The target is a nuclear transport factor 2 family protein from Kineosporia.

Target sequence: MSTVPASSNARTESTATAYFEAWTTGDVDTALKYVAPDVLALTPNGRIEGAEAFRGFVGNFTSRITRIELLKLVADDESAVLFYESDTDASQGALAAEYLTVQDGLITVARYAFDRLPFVQAAQAQQTQAQQTQAQQAQAQ

Starting minibinder: NSFSIENLSDREILLLFYRMFLRQYERYIEKVGNGEASEEDREYFEQQKELFVDIFEAVLRRQ

Predicted structure:
């Protein structure tokens, strides 16, 4: 539902919940209805500005998820923090938090906290395996 | 199915995420000690530190 809720706390919580449910089920179009046109996302991998770029970011992330579970949501009049755990092709049981600033039922700022190390280590392991496989094949000739 | 969402208290969720932040801090300090920390590493860590403080305060204000 895109209509404004009755109170600030309820609106903030409602926005964050609807946003989370939409993008985690792959409905990025519905998720973006809760996002301001000039949204700013601050991620461990960089700054993302504007709803069009943000759509790409969310769509890419949701396409990689194989499981996601909300652990907790806290909200006040202007902010919500989503705490969740996810499985992706790069990591299992990865913890993340999103600190959302919400104004008039729209997310204006999203700040992301997650541990990059498991994703970096997975990428490095794949590179090492590829190099060792190539070396082993060269030796077997 | 492999993860059960129990009634995590505000304290339990904050400790869980504080430990995640602490692992990142320890990694960053190791890079500094080895002379391997870049300016990008420093900016990232400072941003994460500020975010964790804001997350912590947001949860505690709710109580």
């Amino acid at each position: 539902m895109s209509t404004v809720p009755a109170s600030s706390n309820a609106r903030t919580e409602s926005t964050a919940t609807a946003y989370f449910e939409a993008w985690t089920t792959g409905d990025v179009d519905t998720a973006l209805k809760y996002v301001a046109p000039d949204v700013l996302a601050l991620t461990p991998n960089g700054r993302i500005e504007g709803a069009e770029a943000f759509r790409g970011f969310v769509g890419n992330f949701t396409s990689r998820i194989t499981r996601i579970e909300l652990l907790k949501l806290v909200a006040d009049d202007e902010s919500a923090v989503l705490f969740y755990e996810s499985d992706t092709d790069a990591s299992q049981g990865a913890l993340a938090a999103e600190y959302l600033t919400v104004q008039d039922g729209l997310i204006t700022v999203a700040r992301y906290a997650f541990d990059r190390l498991p994703f970096v280590q997975a990428a490095q392991a794949q590179q090492t395996q590829a190099q060792q496989t190539q070396a082993q094949q060269a030796q077997a000739q | 199915n492999s993860f059960s969402i129990e009634n995590l208290s505000d304290r339990e969720i904050l400790l869980l995420f504080y430990r995640m932040f602490l692992r990142q801090y320890e990694r960053y300090i190791e890079k500094v000690g080895n002379g391997e920390a870049s300016e990008e590493d420093r900016e990232y860590f400072e941003q994460q530190k500020e975010l964790f403080v804001d997350i912590f305060e947001a949860v505690l204000r709710r109580q």

Every structure and every effect on binding described here is a computed prediction, not a measurement.

What does F17L do to the binder, whose Phe17, in the first helix, rests against the target's Phe83, Leu95, Ala96 and Ala97? The variant ranks lower, so the starting design remains the running best. Leucine keeps only the contact with Phe83, which suggests that it takes a broad ring to span this hydrophobic patch.

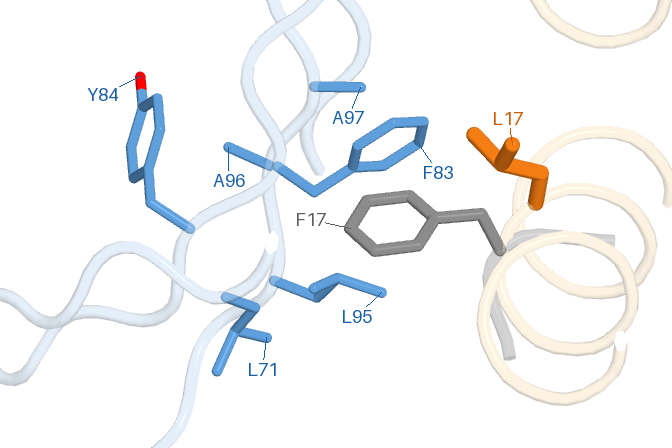
F17L near target Phe83, Leu95, Ala96 and Ala97, with the old side chain gray, the new one orange and target residues blue. Here and below, any dashes link polar atoms that lie close in one sampled model; a bond that most other predictions lack is treated as absent in the text.

What about L8Q, at a binder loop residue whose backbone hydrogen-bonds to the target's Lys72? The rank hardly moves, and the swap is set aside. Gln8 makes no lasting contact, so that bond appears to contribute little here.

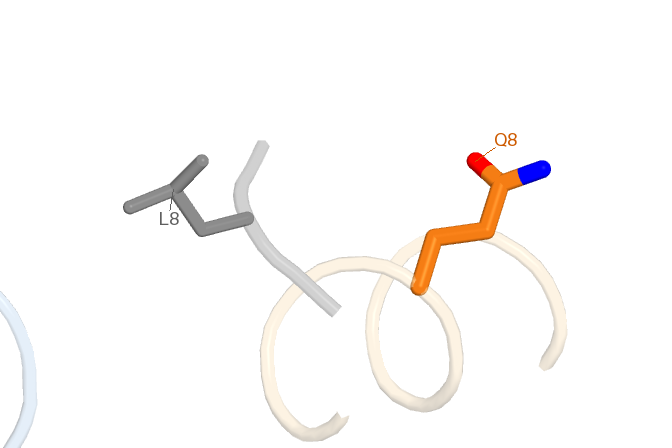
L8Q, with the old binder laid onto the new pose and no target residue close enough to draw.

In the second helix, the binder's Leu51 lies against target Tyr99, Arg111, Tyr112 and Ala113, so how does L51D fare? It ranks far lower and is dropped. The binder can no longer be placed with confidence, leaving no new contacts to interpret. Burying a charge where leucine sat is probably costly, even with an arginine nearby.

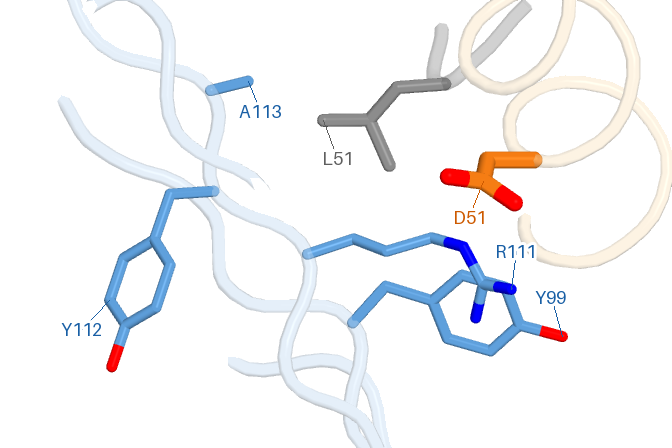
L51D with target Tyr99, Arg111, Tyr112 and Ala113.

What happens when I55A shortens the binder side chain that meets the target's Val81, Phe83 and Tyr99? The result is a lower rank, and Ile55 stays. Alanine reaches only Phe83, and a new contact between binder Gln48 and target Ala113 apparently cannot make up for the missing hydrophobic bulk.

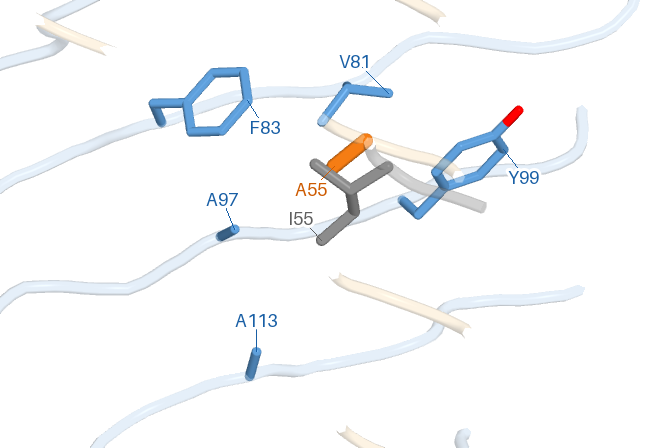
I55A with target Val81, Phe83 and Tyr99.

And A58F, where the binder's Ala58 only grazes target Val81 and Tyr99? This variant ranks higher and becomes the running best. The ring settles against both residues and extends to the target's Val74, Ala75, Asp76 and Ser79. Covering that surface seems to outweigh the loss of a hydrogen bond from binder Tyr44 to the backbone of target Phe114.

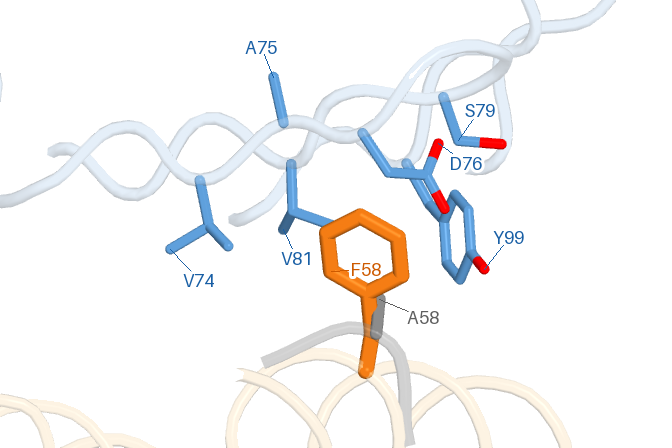
A58F among target Val74, Ala75, Asp76, Ser79, Val81 and Tyr99.

How does the patch of target Tyr99, Arg111, Tyr112 and Ala113 around binder Leu51 respond to L51I? The variant ranks about level with the running best, which keeps its leucine. Isoleucine holds all but Tyr112, while binder Tyr44 regains its hydrogen bond and binder Asp54 leans on target Arg111. A hydrophobic side chain of the same size appears to serve about as well.

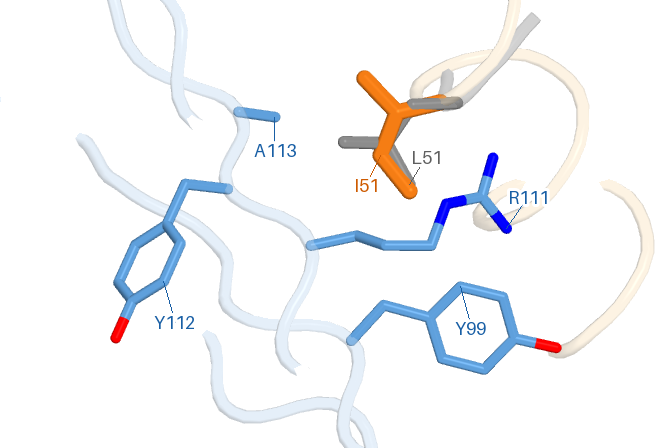
L51I with target Tyr99, Arg111, Tyr112 and Ala113.

What comes of F3L/I13E, given that the binder's loop residue Phe3 touches target Phe20 and Glu21, and its first-helix Ile13 sits on target Leu71, Lys72 and Phe83? The pair ranks far lower and is discarded. Leu3 finds no stable partner, Glu13 retains only Leu71, and binder Leu8 loses its hold on target Leu71 and Lys72. A charge on a largely hydrophobic patch is a plausible cause, though the two swaps cannot be separated.

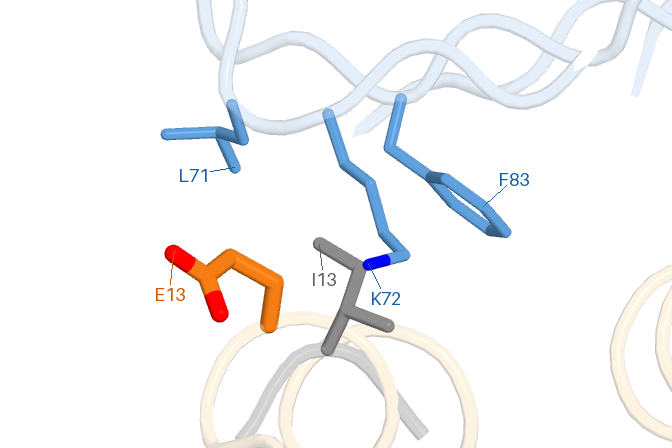
I13E with target Leu71, Lys72 and Phe83.

What should we expect from I13Q/R62K, which changes that same Ile13 along with binder Arg62, a second-helix residue touching target Val74 near the positive charge of target Lys72? This pair also ranks far lower, and neither swap is kept. Lys62 holds Val74 and adds contact with target Asp76 and a hydrogen bond to the backbone of target Ala75. Gln13, however, merely brushes Lys72, and the binder's Phe3 and Leu8 lose contacts. Both pairs make position 13 polar, which points to the loss of isoleucine without proving it responsible.

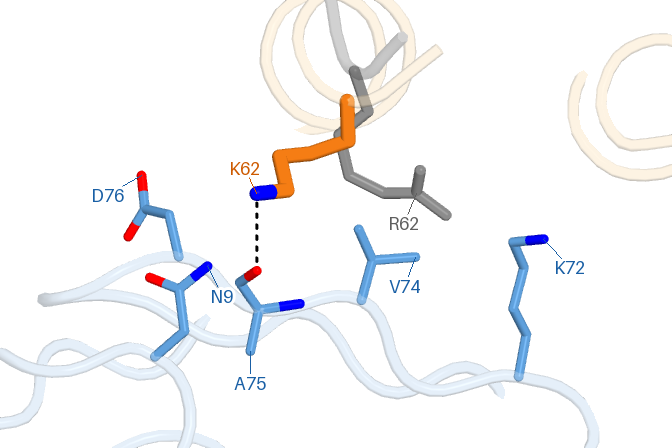
R62K with target Lys72, Val74, Ala75 and Asp76.

Does S2N matter, when the binder's Ser2 is hydrogen-bonded backbone to backbone with target Ile68? The rank is essentially unchanged, and serine stays. Asn2 makes the same bond, as one might expect of an interaction that does not use the side chain.

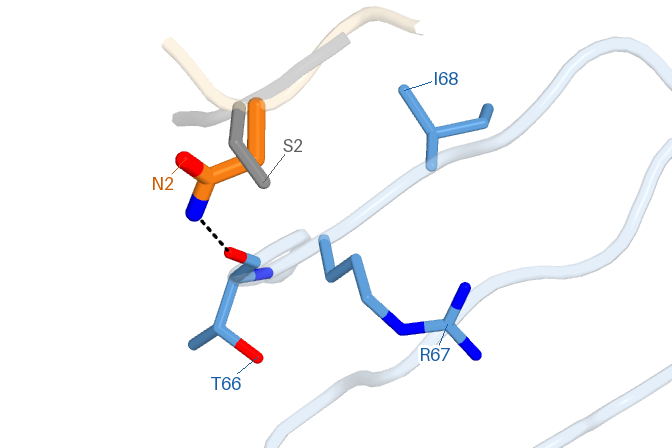
S2N with target Thr66, Arg67 and Ile68.

Binder Arg61, late in the second helix, forms a salt bridge with target Asp76, so what does R61Q do? The variant ranks about the same and is not carried forward. Gln61 has no regular partner, while binder Asp54 gains contact with target Arg111. The bridge may be worth little, as is common where water competes for the charges.

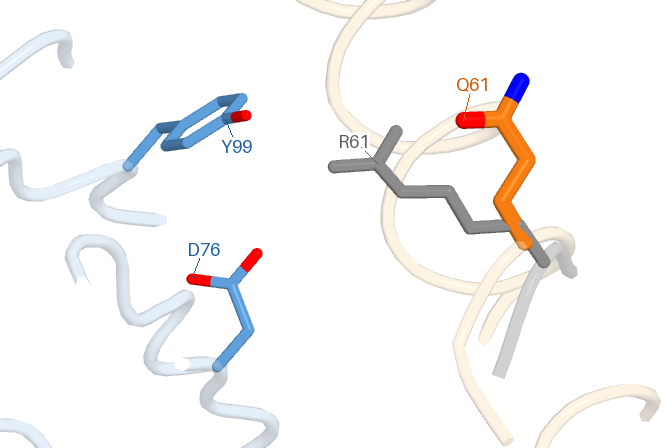
R61Q with target Asp76 and Tyr99.

What of I5L, in the binder's opening loop, where Ile5 just skims target Leu70? There is no appreciable shift in rank, so the running best stands. Leucine skims the same residue, and neither side chain seems engaged enough for its shape to count.

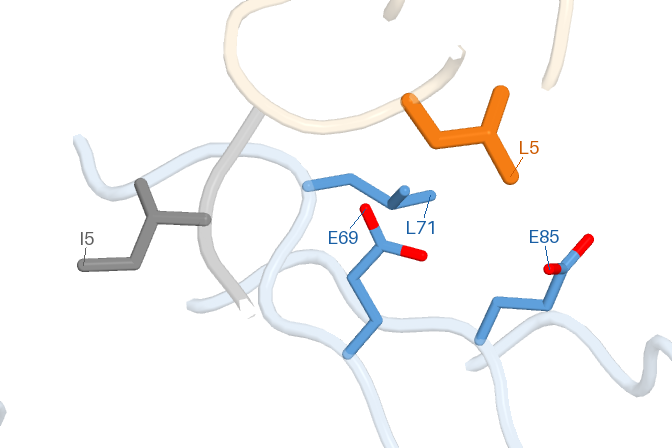
I5L near target Glu69, Leu71 and Glu85, with the old binder laid onto the new pose.

How does M20Q play out in the first helix, where binder Met20 lies along the target's Leu95, Phe114 and Asp115? It comes out roughly even and is not adopted here. Gln20 stays against Asp115 and hydrogen-bonds to the Leu95 backbone. Elsewhere, binder Asp54 gains contact with target Arg111, and binder Phe52 leaves target Ala113. The polar bond may roughly repay the lost packing.

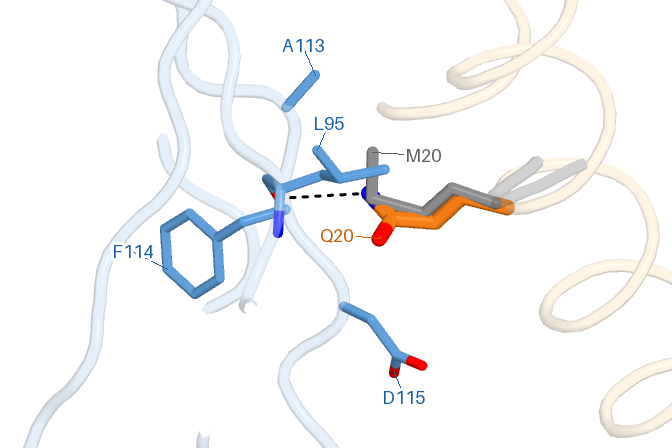
M20Q with target Leu95, Ala113, Phe114 and Asp115.

Where does Q24Y/L51W land, replacing the binder's first-helix Gln24, against target Asp115, and its Leu51, against target Tyr99, Arg111, Tyr112 and Ala113? It ranks far lower, and both swaps are dropped. Tyr24 only grazes target Arg116, while Trp51 exchanges Tyr112 for target Ala97. Binder Phe52 again leaves Ala113, although binder Tyr44 recovers its backbone partner. Tryptophan may be too bulky for a site that accepts leucine and isoleucine, but the swap at 24 could also be responsible.

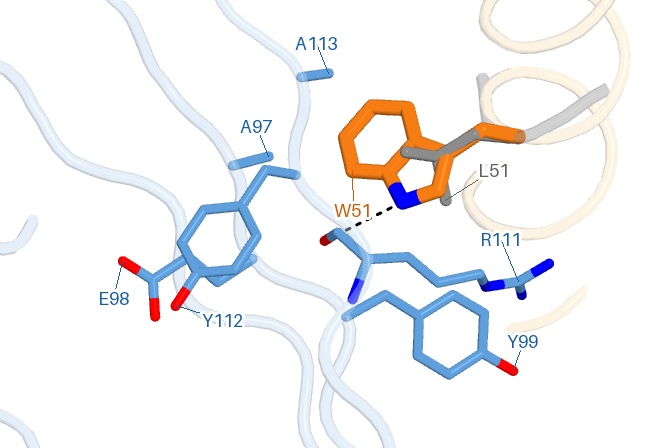
L51W with target Ala97, Tyr99, Arg111, Tyr112 and Ala113.

What follows from E40D, when the binder's Glu40, in the second helix, has no consistent contact with the target? The variant ranks higher and takes over as the running best. Asp40 and its binder neighbour Asp41 both form salt bridges with target Arg116. Binder Gln47 also hydrogen-bonds to the backbone of target Tyr112, and binder Asp54 settles against target Arg111. The shorter side chain probably holds its charge where Arg116 can meet it.

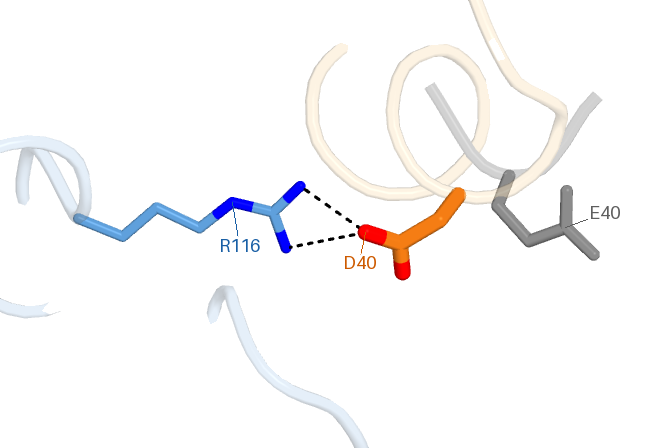
E40D with target Arg116.

And M20Q/R62N, with binder Met20 still on target Leu95, Phe114 and Asp115, and binder Arg62 on target Val74? Together they rank higher, and both enter the running best. Gln20 again touches Asp115 and bonds to the Leu95 backbone, Asn62 keeps Val74, and binder Gln24 gains a hydrogen bond to the Phe114 backbone. The binder's Leu16 and Phe52 lose contacts, and its Arg61 loses the salt bridge. Since M20Q alone was neutral, removing a positive charge near target Lys72 may help, but that comparison predates E40D and R62N is never tested alone.

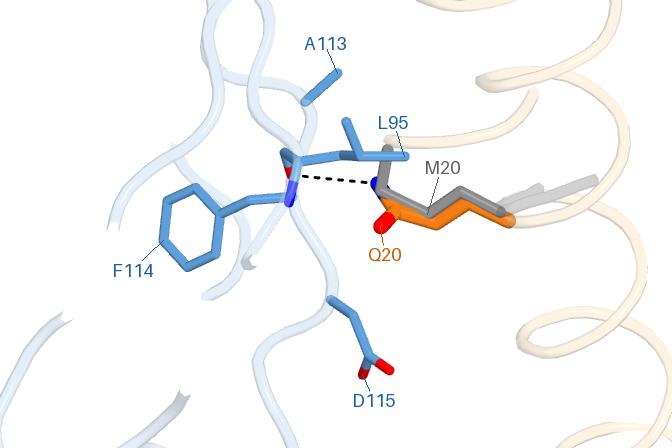
M20Q with target Leu95, Ala113, Phe114 and Asp115.

What is the effect of D40L, at the binder aspartate now paired with target Arg116? The variant ranks lower, so Asp40 is retained. Leucine finds no lasting contact, binder Gln24 and Tyr44 lose hydrogen bonds to the target backbone, and binder Leu8 slips off target Leu71. Taken with the glutamate result, this suggests that both charge and length matter at position 40.

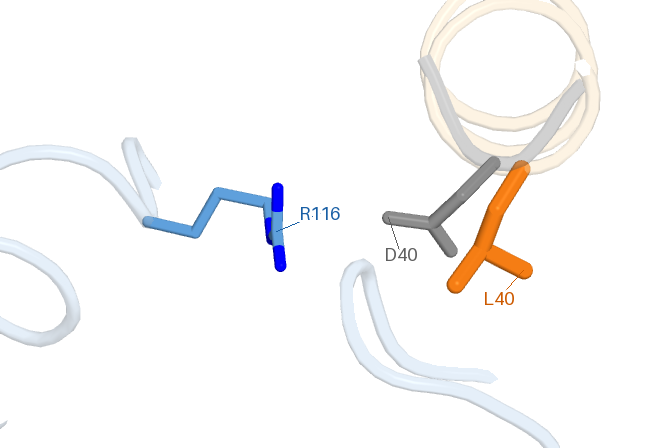
D40L with target Arg116.

How about S2A, now that the binder's Ser2 makes only glancing contact with target Ile68? The rank stays about where it was, and the swap is left out. Ala2 brushes target Thr25 instead, consistent with a loosely held end of the chain.

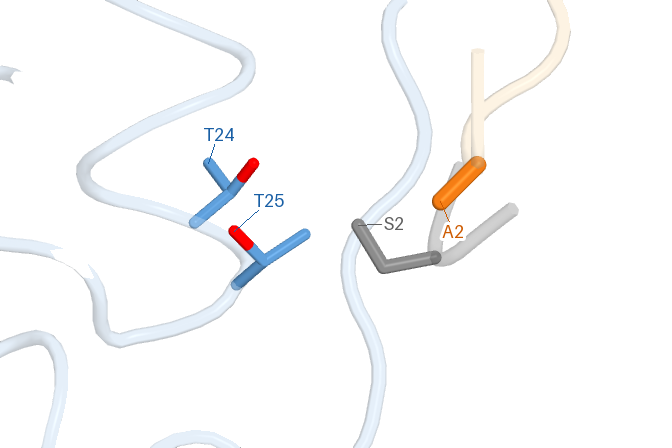
S2A with target Thr24 and Thr25.

The best design overall carries M20Q/E40D/A58F/R62N. It ranks far higher than the start, and its interface is predicted with confidence.

Final sequence: NSFSIENLSDREILLLFYRQFLRQYERYIEKVGNGEASEDDREYFEQQKELFVDIFEFVLRNQ

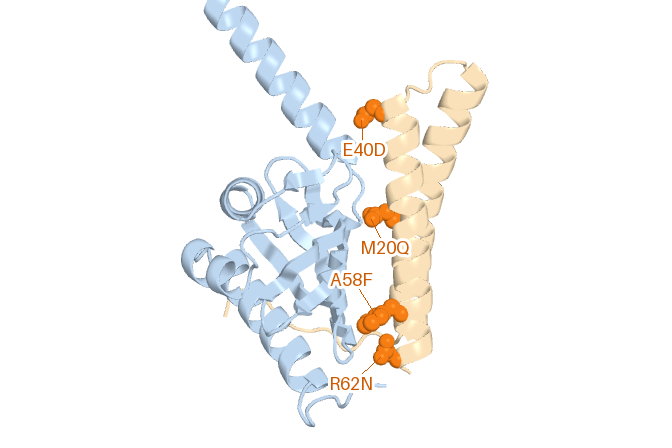
The final complex, with the target pale blue, the binder pale orange and the side chains that differ from the start as orange spheres.

So what does this target want from a binder? The predictions favor a hydrophobic face built from both helices. In the first, that means an aromatic ring at binder position 17, spanning target Phe83 and Leu95 through Ala97, and probably a nonpolar side chain like isoleucine at 13. In the second, it means leucine or isoleucine at 51, the bulk of isoleucine at 55, and phenylalanine at 58 to cover the surface around target Val74, Val81 and Tyr99.

Around that core, the predictions favor well-placed polar groups: aspartate at binder position 40 facing target Arg116 and, as a pair, glutamine at 20 and asparagine at 62. In the final model, the binder's Gln20, Gln24, Tyr44, Gln47 and Gln48 all hydrogen-bond to the target's backbone. The single swaps tried at binder positions 2, 5, 8 and 61 make little difference to predicted binding. The changes to avoid are a smaller side chain at 17 or 55, a negative charge at 51 and leucine at 40. On the less certain evidence of paired swaps, the predictions also disfavor polar residues at 13 and large aromatics placed at 24 and 51 together.